# A minibinder interface on the N-acyltransferase YncA

Target, YncA from Planctomycetota (possibly one domain of the protein): MYKIKLAQPGHFLDVAALDRIAWPEEPDTYIPDGEHAWRLWCEYATVLISVESQPDQRERVTGALLMFPTNTSEIFLHKIMVHPDYRGKGIGSALMQQALQDAQDVVLLTVNPENTPAVKLYESFGFNVRTRVEGYYRPHEHRLIMEFQPTT

Starting minibinder, 63 residues: SLLEIFFEALKKYIKDVVKTYKDDPEYIEQVFLSLRRILIELDRGPGKANEFEKIYKKLLKEN

Modelled complex:
Amino acid sequence: MYKIKLAQPGHFLDVAALDRIAWPEEPDTYIPDGEHAWRLWCEYATVLISVESQPDQRERVTGALLMFPTNTSEIFLHKIMVHPDYRGKGIGSALMQQALQDAQDVVLLTVNPENTPAVKLYESFGFNVRTRVEGYYRPHEHRLIMEFQPTT
Amino acid sequence: SLLEIFFEALKKYIKDVVKTYKDDPEYIEQVFLSLRRILIELDRGPGKANEFEKIYKKLLKEN
Repeated sequence: MYKIKLAQPGHFLDVAALDRIAWPEEPDTYIPDGEHAWRLWCEYATVLISVESQPDQRERVTGALLMFPTNTSEIFLHKIMVHPDYRGKGIGSALMQQALQDAQDVVLLTVNPENTPAVKLYESFGFNVRTRVEGYYRPHEHRLIMEFQPTT
Repeated sequence: SLLEIFFEALKKYIKDVVKTYKDDPEYIEQVFLSLRRILIELDRGPGKANEFEKIYKKLLKEN
């Protein structure tokens, strides 16, 4: 059984390890953030983790969500990821629901416009397409920006 | 601001990566691209990411 909690600064290595293995279905656009970035994220941003208790009382990180405030006060949801062996257990939905429940400002994410399953999934959480940006990260990497309006 | 905290920290990090991994330019480029994405998202635009890229290219020439 898993639980959702806010990561502490010391979780950064475990989350970085998850980041390296969580993306088998997105090989062309995926770039892991690395341990230095995750250290900064766990200290200065919002990192939600899903954990499962192990026999020795250790907790295994089975999922993570990263979001942070931006220059426009909007919140950027940078990553949501689930350990491949823990897919289909509702972890991704639980992470997203917790993040959106607590949001105080508009939440943004980007998604490959051709990734229709992901677009539909984000729509199911209440995201809507805001716009399309050509070459958002790199000249040939086009993204939809999707937004979620907070309930308050 | 988180953008300023990250920008200063990531400049130090990429400098160290370029020196430490000079025999692996593909890895260096992968790290750079990851950090550039972070700055685009935090800045909500290309400004700091472009400034970071100029610093990165200068570091590559110096090493």

The site on the target combines a helical face (H36, L40, W41, Y44), aromatic strand residues (F68, F76, H78), and loops around I31, N71 and Y137. Binder helix 1 lies against the helical face. Helix 2 runs from target I31 across the strands to N71, and binder R44 follows in a loop.

All structures and effects described here come from computational prediction, and no binding was measured. Each trial is compared with the parent, the best design up to that point.

## Helix 2 and the aromatic strand residues

Taken alone, the L35Y variant may well bind more tightly than the parent, here the starting design. Binder L35 has no stable contact, whereas the longer tyrosine just reaches target D33, H36 and A37. Binder Y13 also gains packing against target L40, and binder R37 against target H78, so the benefit may be partly indirect. L35Y is carried forward.

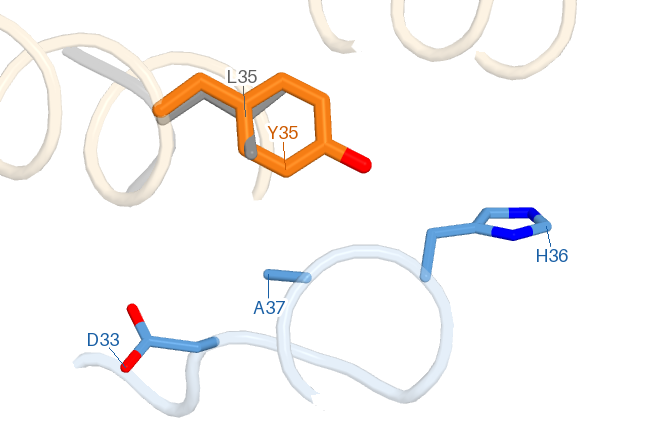
L35Y beside target D33, H36 and A37, with the old side chain in gray, the new one in orange and target residues in blue. Here and below, any dashes link polar atoms that lie close in one sampled model; the text follows the consensus of the predictions, so the two can differ.

With E41K, the predicted association seems to deteriorate. Like the glutamate, the lysine packs against target F68, F76, H78 and Y137 and hydrogen-bonds to H78 and Y137. Binder R44 gains target F76, while binder R37 loses H78. These shifts explain little, and the likelier cause is a positive charge placed close to the binder's own arginines.

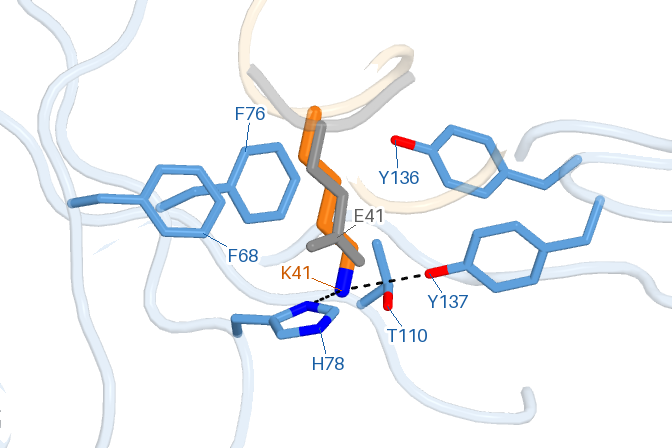
E41K with target F68, F76, H78, T110, Y136 and Y137.

R37V/E41F is predicted to bind far more weakly than the parent. Binder R37 lies against target I31, H78 and Y137, and valine retains only Y137. The phenylalanine extends its packing to target T110 and Y136 but cannot hydrogen-bond to H78 or Y137. Binder L42 also loses its backbone hydrogen bond to target N71. The added nonpolar contact apparently fails to offset these losses, though the two replacements cannot be separated.

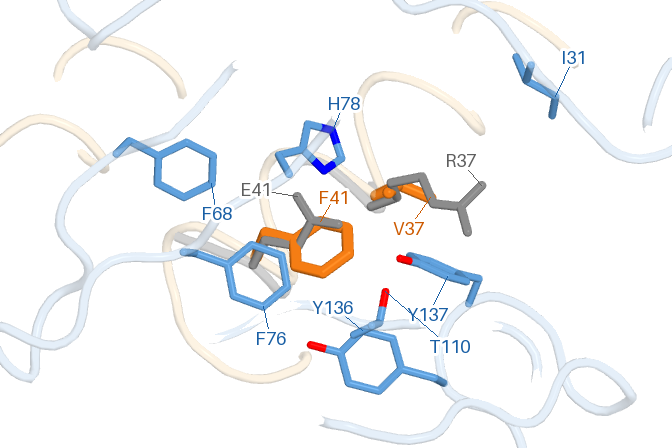
R37V/E41F with target I31, F68, F76, H78, T110, Y136 and Y137.

## Helices 3 and 1, and the target's I31 loop

When A49G is applied, binding is expected to persist essentially unchanged. This helix 3 position makes no lasting target contact as either residue. Glycine tends to destabilize helices, but no such cost is apparent, and the parent stays.

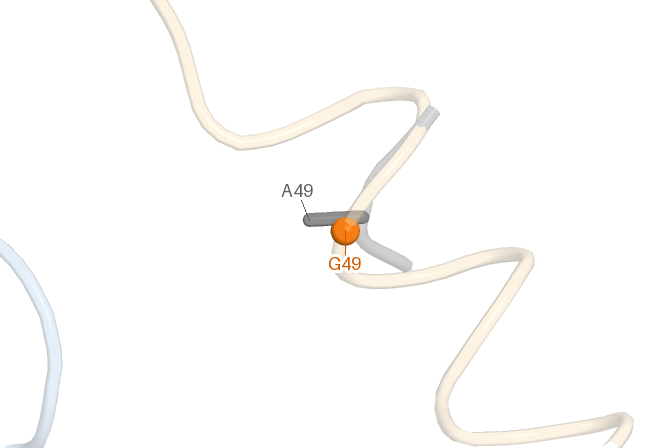
A49G, with no target residue near enough to draw.

On its own, the V18I variant may well bind as tightly as the parent. Neither side chain at this helix 1 position engages the target steadily, which probably explains why the extra carbon makes no difference. The replacement is not kept.

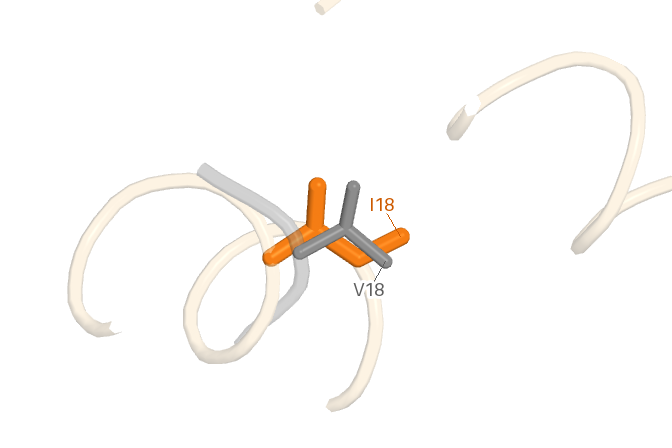
V18I, with no target residue within drawing range.

With F6M/S34V, the modelled association seems to improve. Methionine in helix 1 preserves the phenylalanine's packing against target L40 and W41. In helix 2, valine trades the serine's hydrogen bond to target D33 for packing against I31 and D33, and binder R37 loses its contact with target H78. A small nonpolar group plausibly suits the I31 loop, but the gain belongs to the pair. Both replacements join L35Y in the new parent.

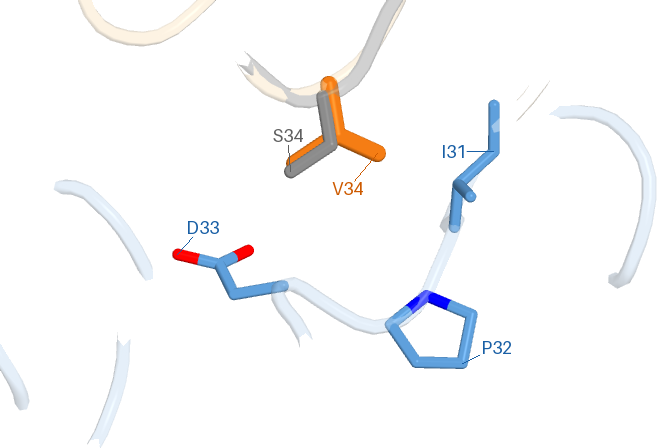
S34V with target I31, P32 and D33.

## Around target F68 and N71

Set against the parent, I5W/L42Y is predicted to bind more weakly. Tryptophan adds target L40 to the isoleucine's contact with Y44, and tyrosine keeps the leucine's packing on target F68 and its backbone bond to N71. However, binder L2 loses target F68 and binder M6 loses target W41. The larger rings may displace neighbouring side chains.

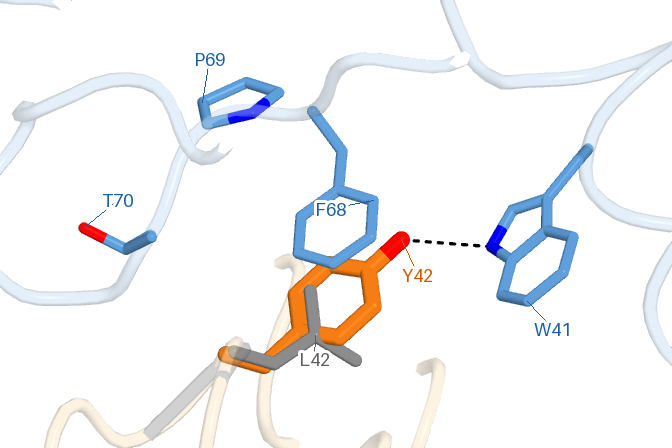
L42Y with target W41, F68, P69 and T70.

When E41M/D43V is applied, binding is expected to weaken. Methionine packs against the same aromatic residues as the glutamate, without the hydrogen bonds to target H78 and Y137. Valine keeps the backbone bond to target N71 but lacks the aspartate's side-chain bond. Binder R37 gains a salt bridge with target D33, while binder R44 loses T72 and Y136. Lost polar contacts are a plausible cause, though neither replacement is isolated.

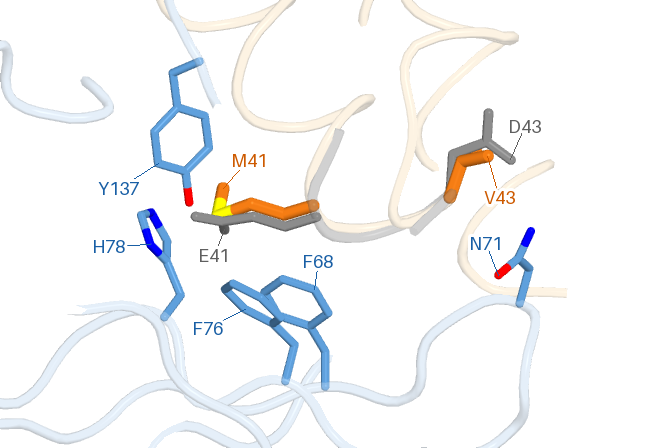
E41M/D43V with target F68, N71, F76, H78 and Y137.

## Along helix 2

By itself, Q30S may well leave affinity where it is. Glutamine and serine both only graze target I31, so this helix 2 position appears peripheral. The parent is retained.

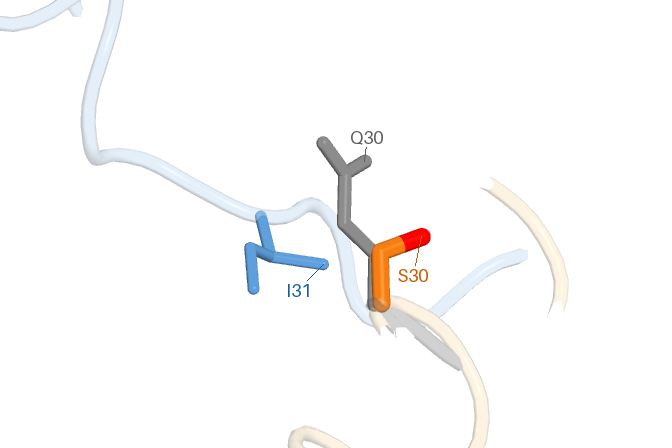
Q30S beside target I31.

With R36F, the predicted association seems to deteriorate sharply. Binder R36 hydrogen-bonds to the backbone of target Y137, which a phenyl ring cannot do. The variant has no reliable docked arrangement, so its contacts are unknown, but the arginine may help fix helix 2 against this loop.

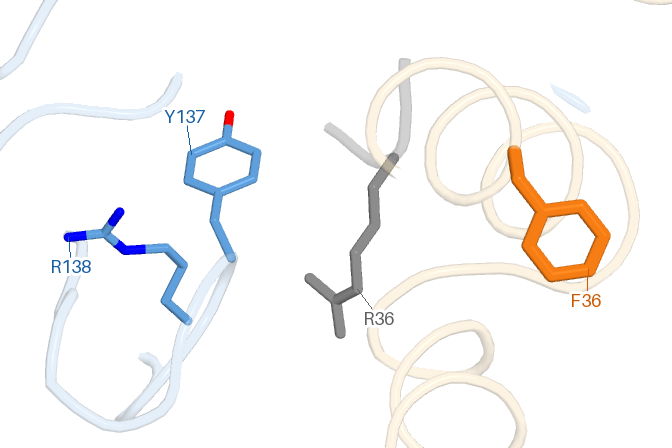
R36F, laid onto the parent's pose, with target Y137 and R138.

In the comparison of V34W/D43H with the parent, the variant is the weaker predicted binder. Valine contacts target I31 and D33, whereas tryptophan packs on Y30, I31, H78 and K79 and hydrogen-bonds to D33 and the I31 backbone. Histidine keeps only the backbone bond to target N71. Helix 1 shifts its contacts: binder L2 gains target W41 and binder L3 gains T70 and N71, but binder A9 and Y13 both lose target L40. The pair may tilt the binder away from part of the helical face.

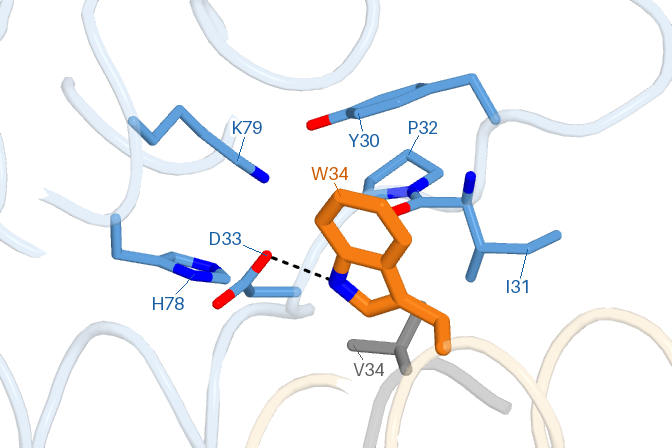
V34W with target Y30, I31, P32, D33, H78 and K79.

## The helical face and the end of helix 2

When L42Y is applied alone, binding is predicted to weaken. The tyrosine retains the leucine's contacts with target F68 and N71 and adds a hydrogen bond to W41. Binder L2 again loses F68, and binder R44 loses its bond to target Y136. L42Y could therefore account for the I5W/L42Y result, perhaps because the ring crowds the space around F68.

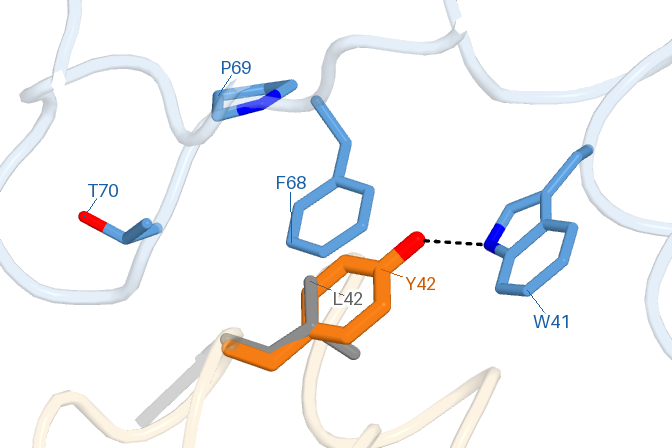
L42Y as a single replacement, with target W41, F68, P69 and T70.

The Y13K/L42F variant may well bind much less tightly than the parent. It removes the ring that lies against target H36 and L40 and again puts an aromatic side chain at binder position 42, by target F68. No dependable pose emerges, so either change or both could be responsible.

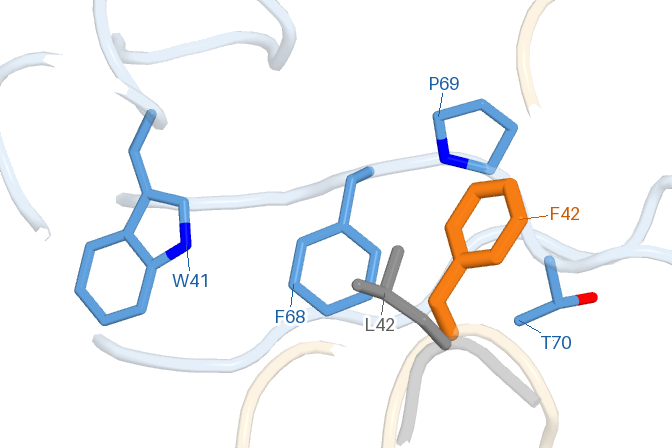
L42F with target W41, F68, P69 and T70.

With I5R, the computed association seems to hold. Arginine packs against target Y44 as isoleucine does, probably through its aliphatic stem, and adds a hydrogen bond to it. The bond brings no evident advantage, and I5 stays.

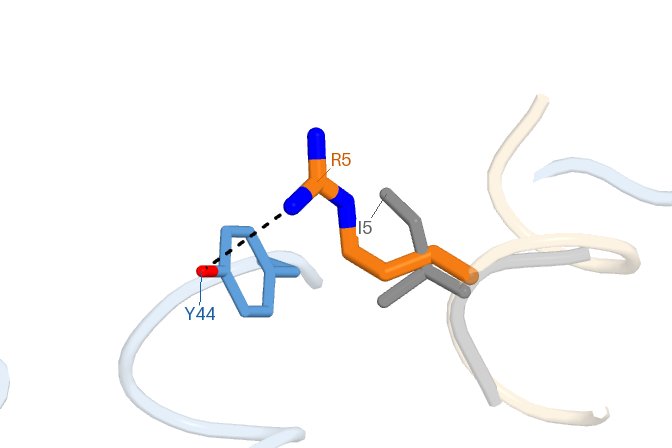
I5R beside target Y44.

R44H and the parent are predicted to bind about equally. Binder R44 packs on target T70, T72 and L108, forms a salt bridge with E74 and hydrogen-bonds to Y136, but sits near the like charge of R130. Histidine contacts only T70 and T72, hydrogen-bonding to both. These bonds and the relief of repulsion may balance the losses. R44 remains.

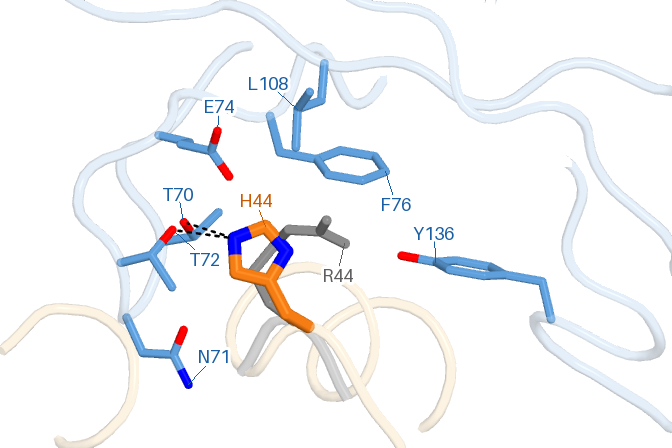
R44H with target T70, N71, T72, E74, F76, L108 and Y136.

## Between target Y137 and N71

When I40L is applied, predicted binding should stay much the same. The binder's isoleucine lies against target Y136 and Y137, and leucine against Y137 alone. The Y136 contact appears dispensable here, and the parent is unchanged.

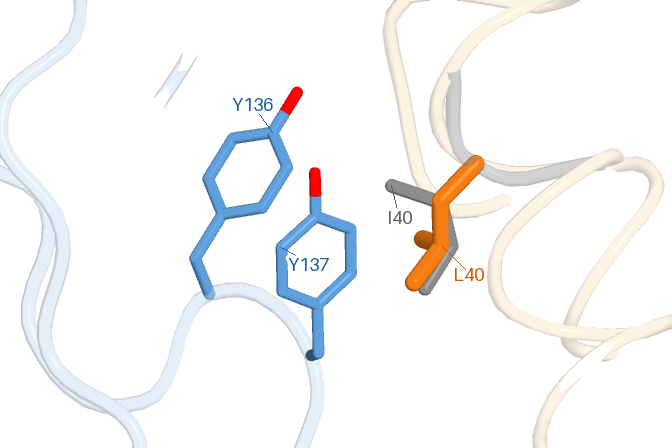
I40L with target Y136 and Y137.

In isolation, the D43E variant may well match the parent in affinity. The aspartate hydrogen-bonds to target N71 through both backbone and side chain, while the longer glutamate only brushes it. D43 is kept, but its bonds seem to contribute little. That points tentatively to the partner replacements in E41M/D43V and V34W/D43H.

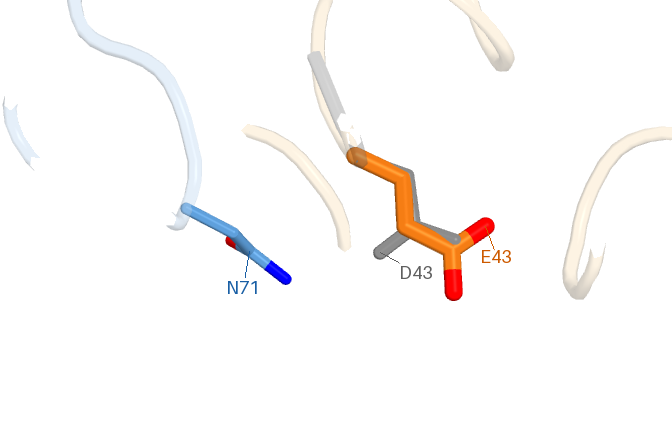
D43E beside target N71.

With V34L/R36V, the modelled association seems to deteriorate severely. The pair enlarges the side chain against target I31 and D33 and removes the arginine's bond to the Y137 backbone. The binder cannot be placed with confidence. The resemblance to R36F suggests that losing R36 could suffice, although the leucine may contribute.

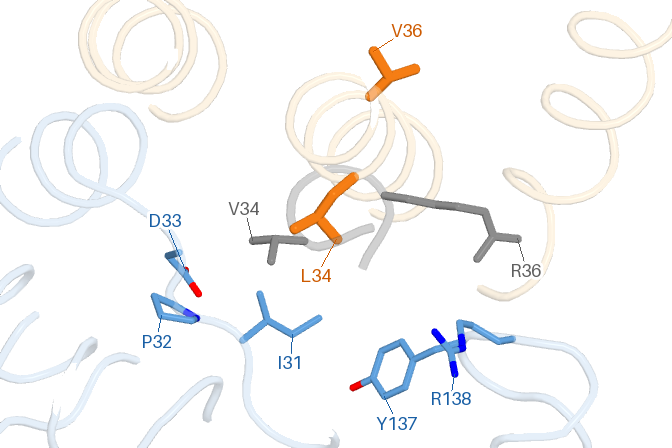
V34L/R36V, laid onto the parent's pose, with target I31, P32, D33, Y137 and R138.

Relative to the parent, R37P/E41I is expected to bind far more weakly. Proline replaces an arginine that lies against target Y137 and is likely to distort helix 2. Isoleucine cannot reproduce the glutamate's hydrogen bonds to target H78 and Y137. The pose is too uncertain to distinguish these explanations.

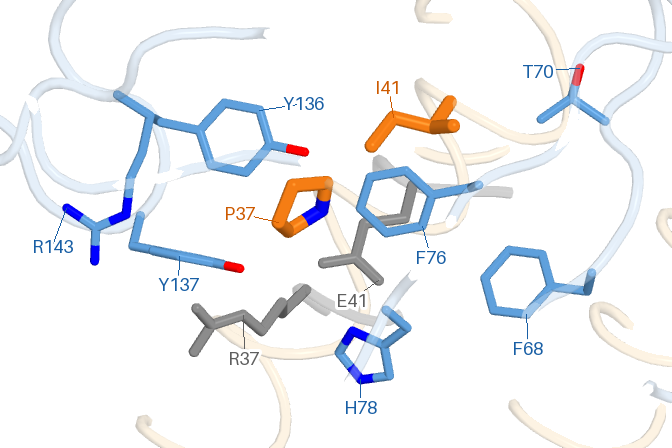
R37P/E41I with target F68, T70, F76, H78, Y136, Y137 and R143.

## The resulting interface

The best design carries F6M/S34V/L35Y. It is predicted to bind more tightly than the starting design, with a confidently modelled interface.

Final sequence: SLLEIMFEALKKYIKDVVKTYKDDPEYIEQVFLVYRRILIELDRGPGKANEFEKIYKKLLKEN

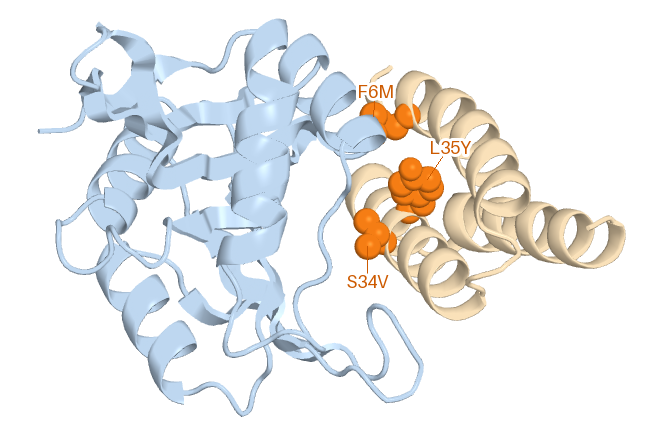
The final complex, with the target in pale blue, the binder in pale orange and side chains that differ from the start as orange spheres.

## What the target favors

The predictions favor a helix 2 that combines packing with specific polar contacts. Binder position 41 prefers glutamate, hydrogen-bonded to target H78 and Y137 amid the aromatic residues; lysine and every variant with a nonpolar residue there fare worse. Position 36 prefers arginine, which reaches the Y137 backbone. R37 is best retained too, though it is only replaced together with E41.

Elsewhere the predictions favor leucine at binder position 42 against target F68, tyrosine at 35, and methionine at 6 paired with valine at 34. Binder L2, M6, A9 and Y13 cover target F68, L40, W41 and H36 with largely nonpolar surfaces worth preserving. Binder positions 5, 18, 30, 40, 43, 44 and 49 each tolerate a single replacement without predicted gain.

The changes to avoid are aromatic rings at binder position 42, loss of the polar side chains at 36 and 41, and probably bulk at 34 or proline within helix 2. Extra local contacts are a poor guide on this target, since several variants gain them while losing packing elsewhere and are predicted to bind less well.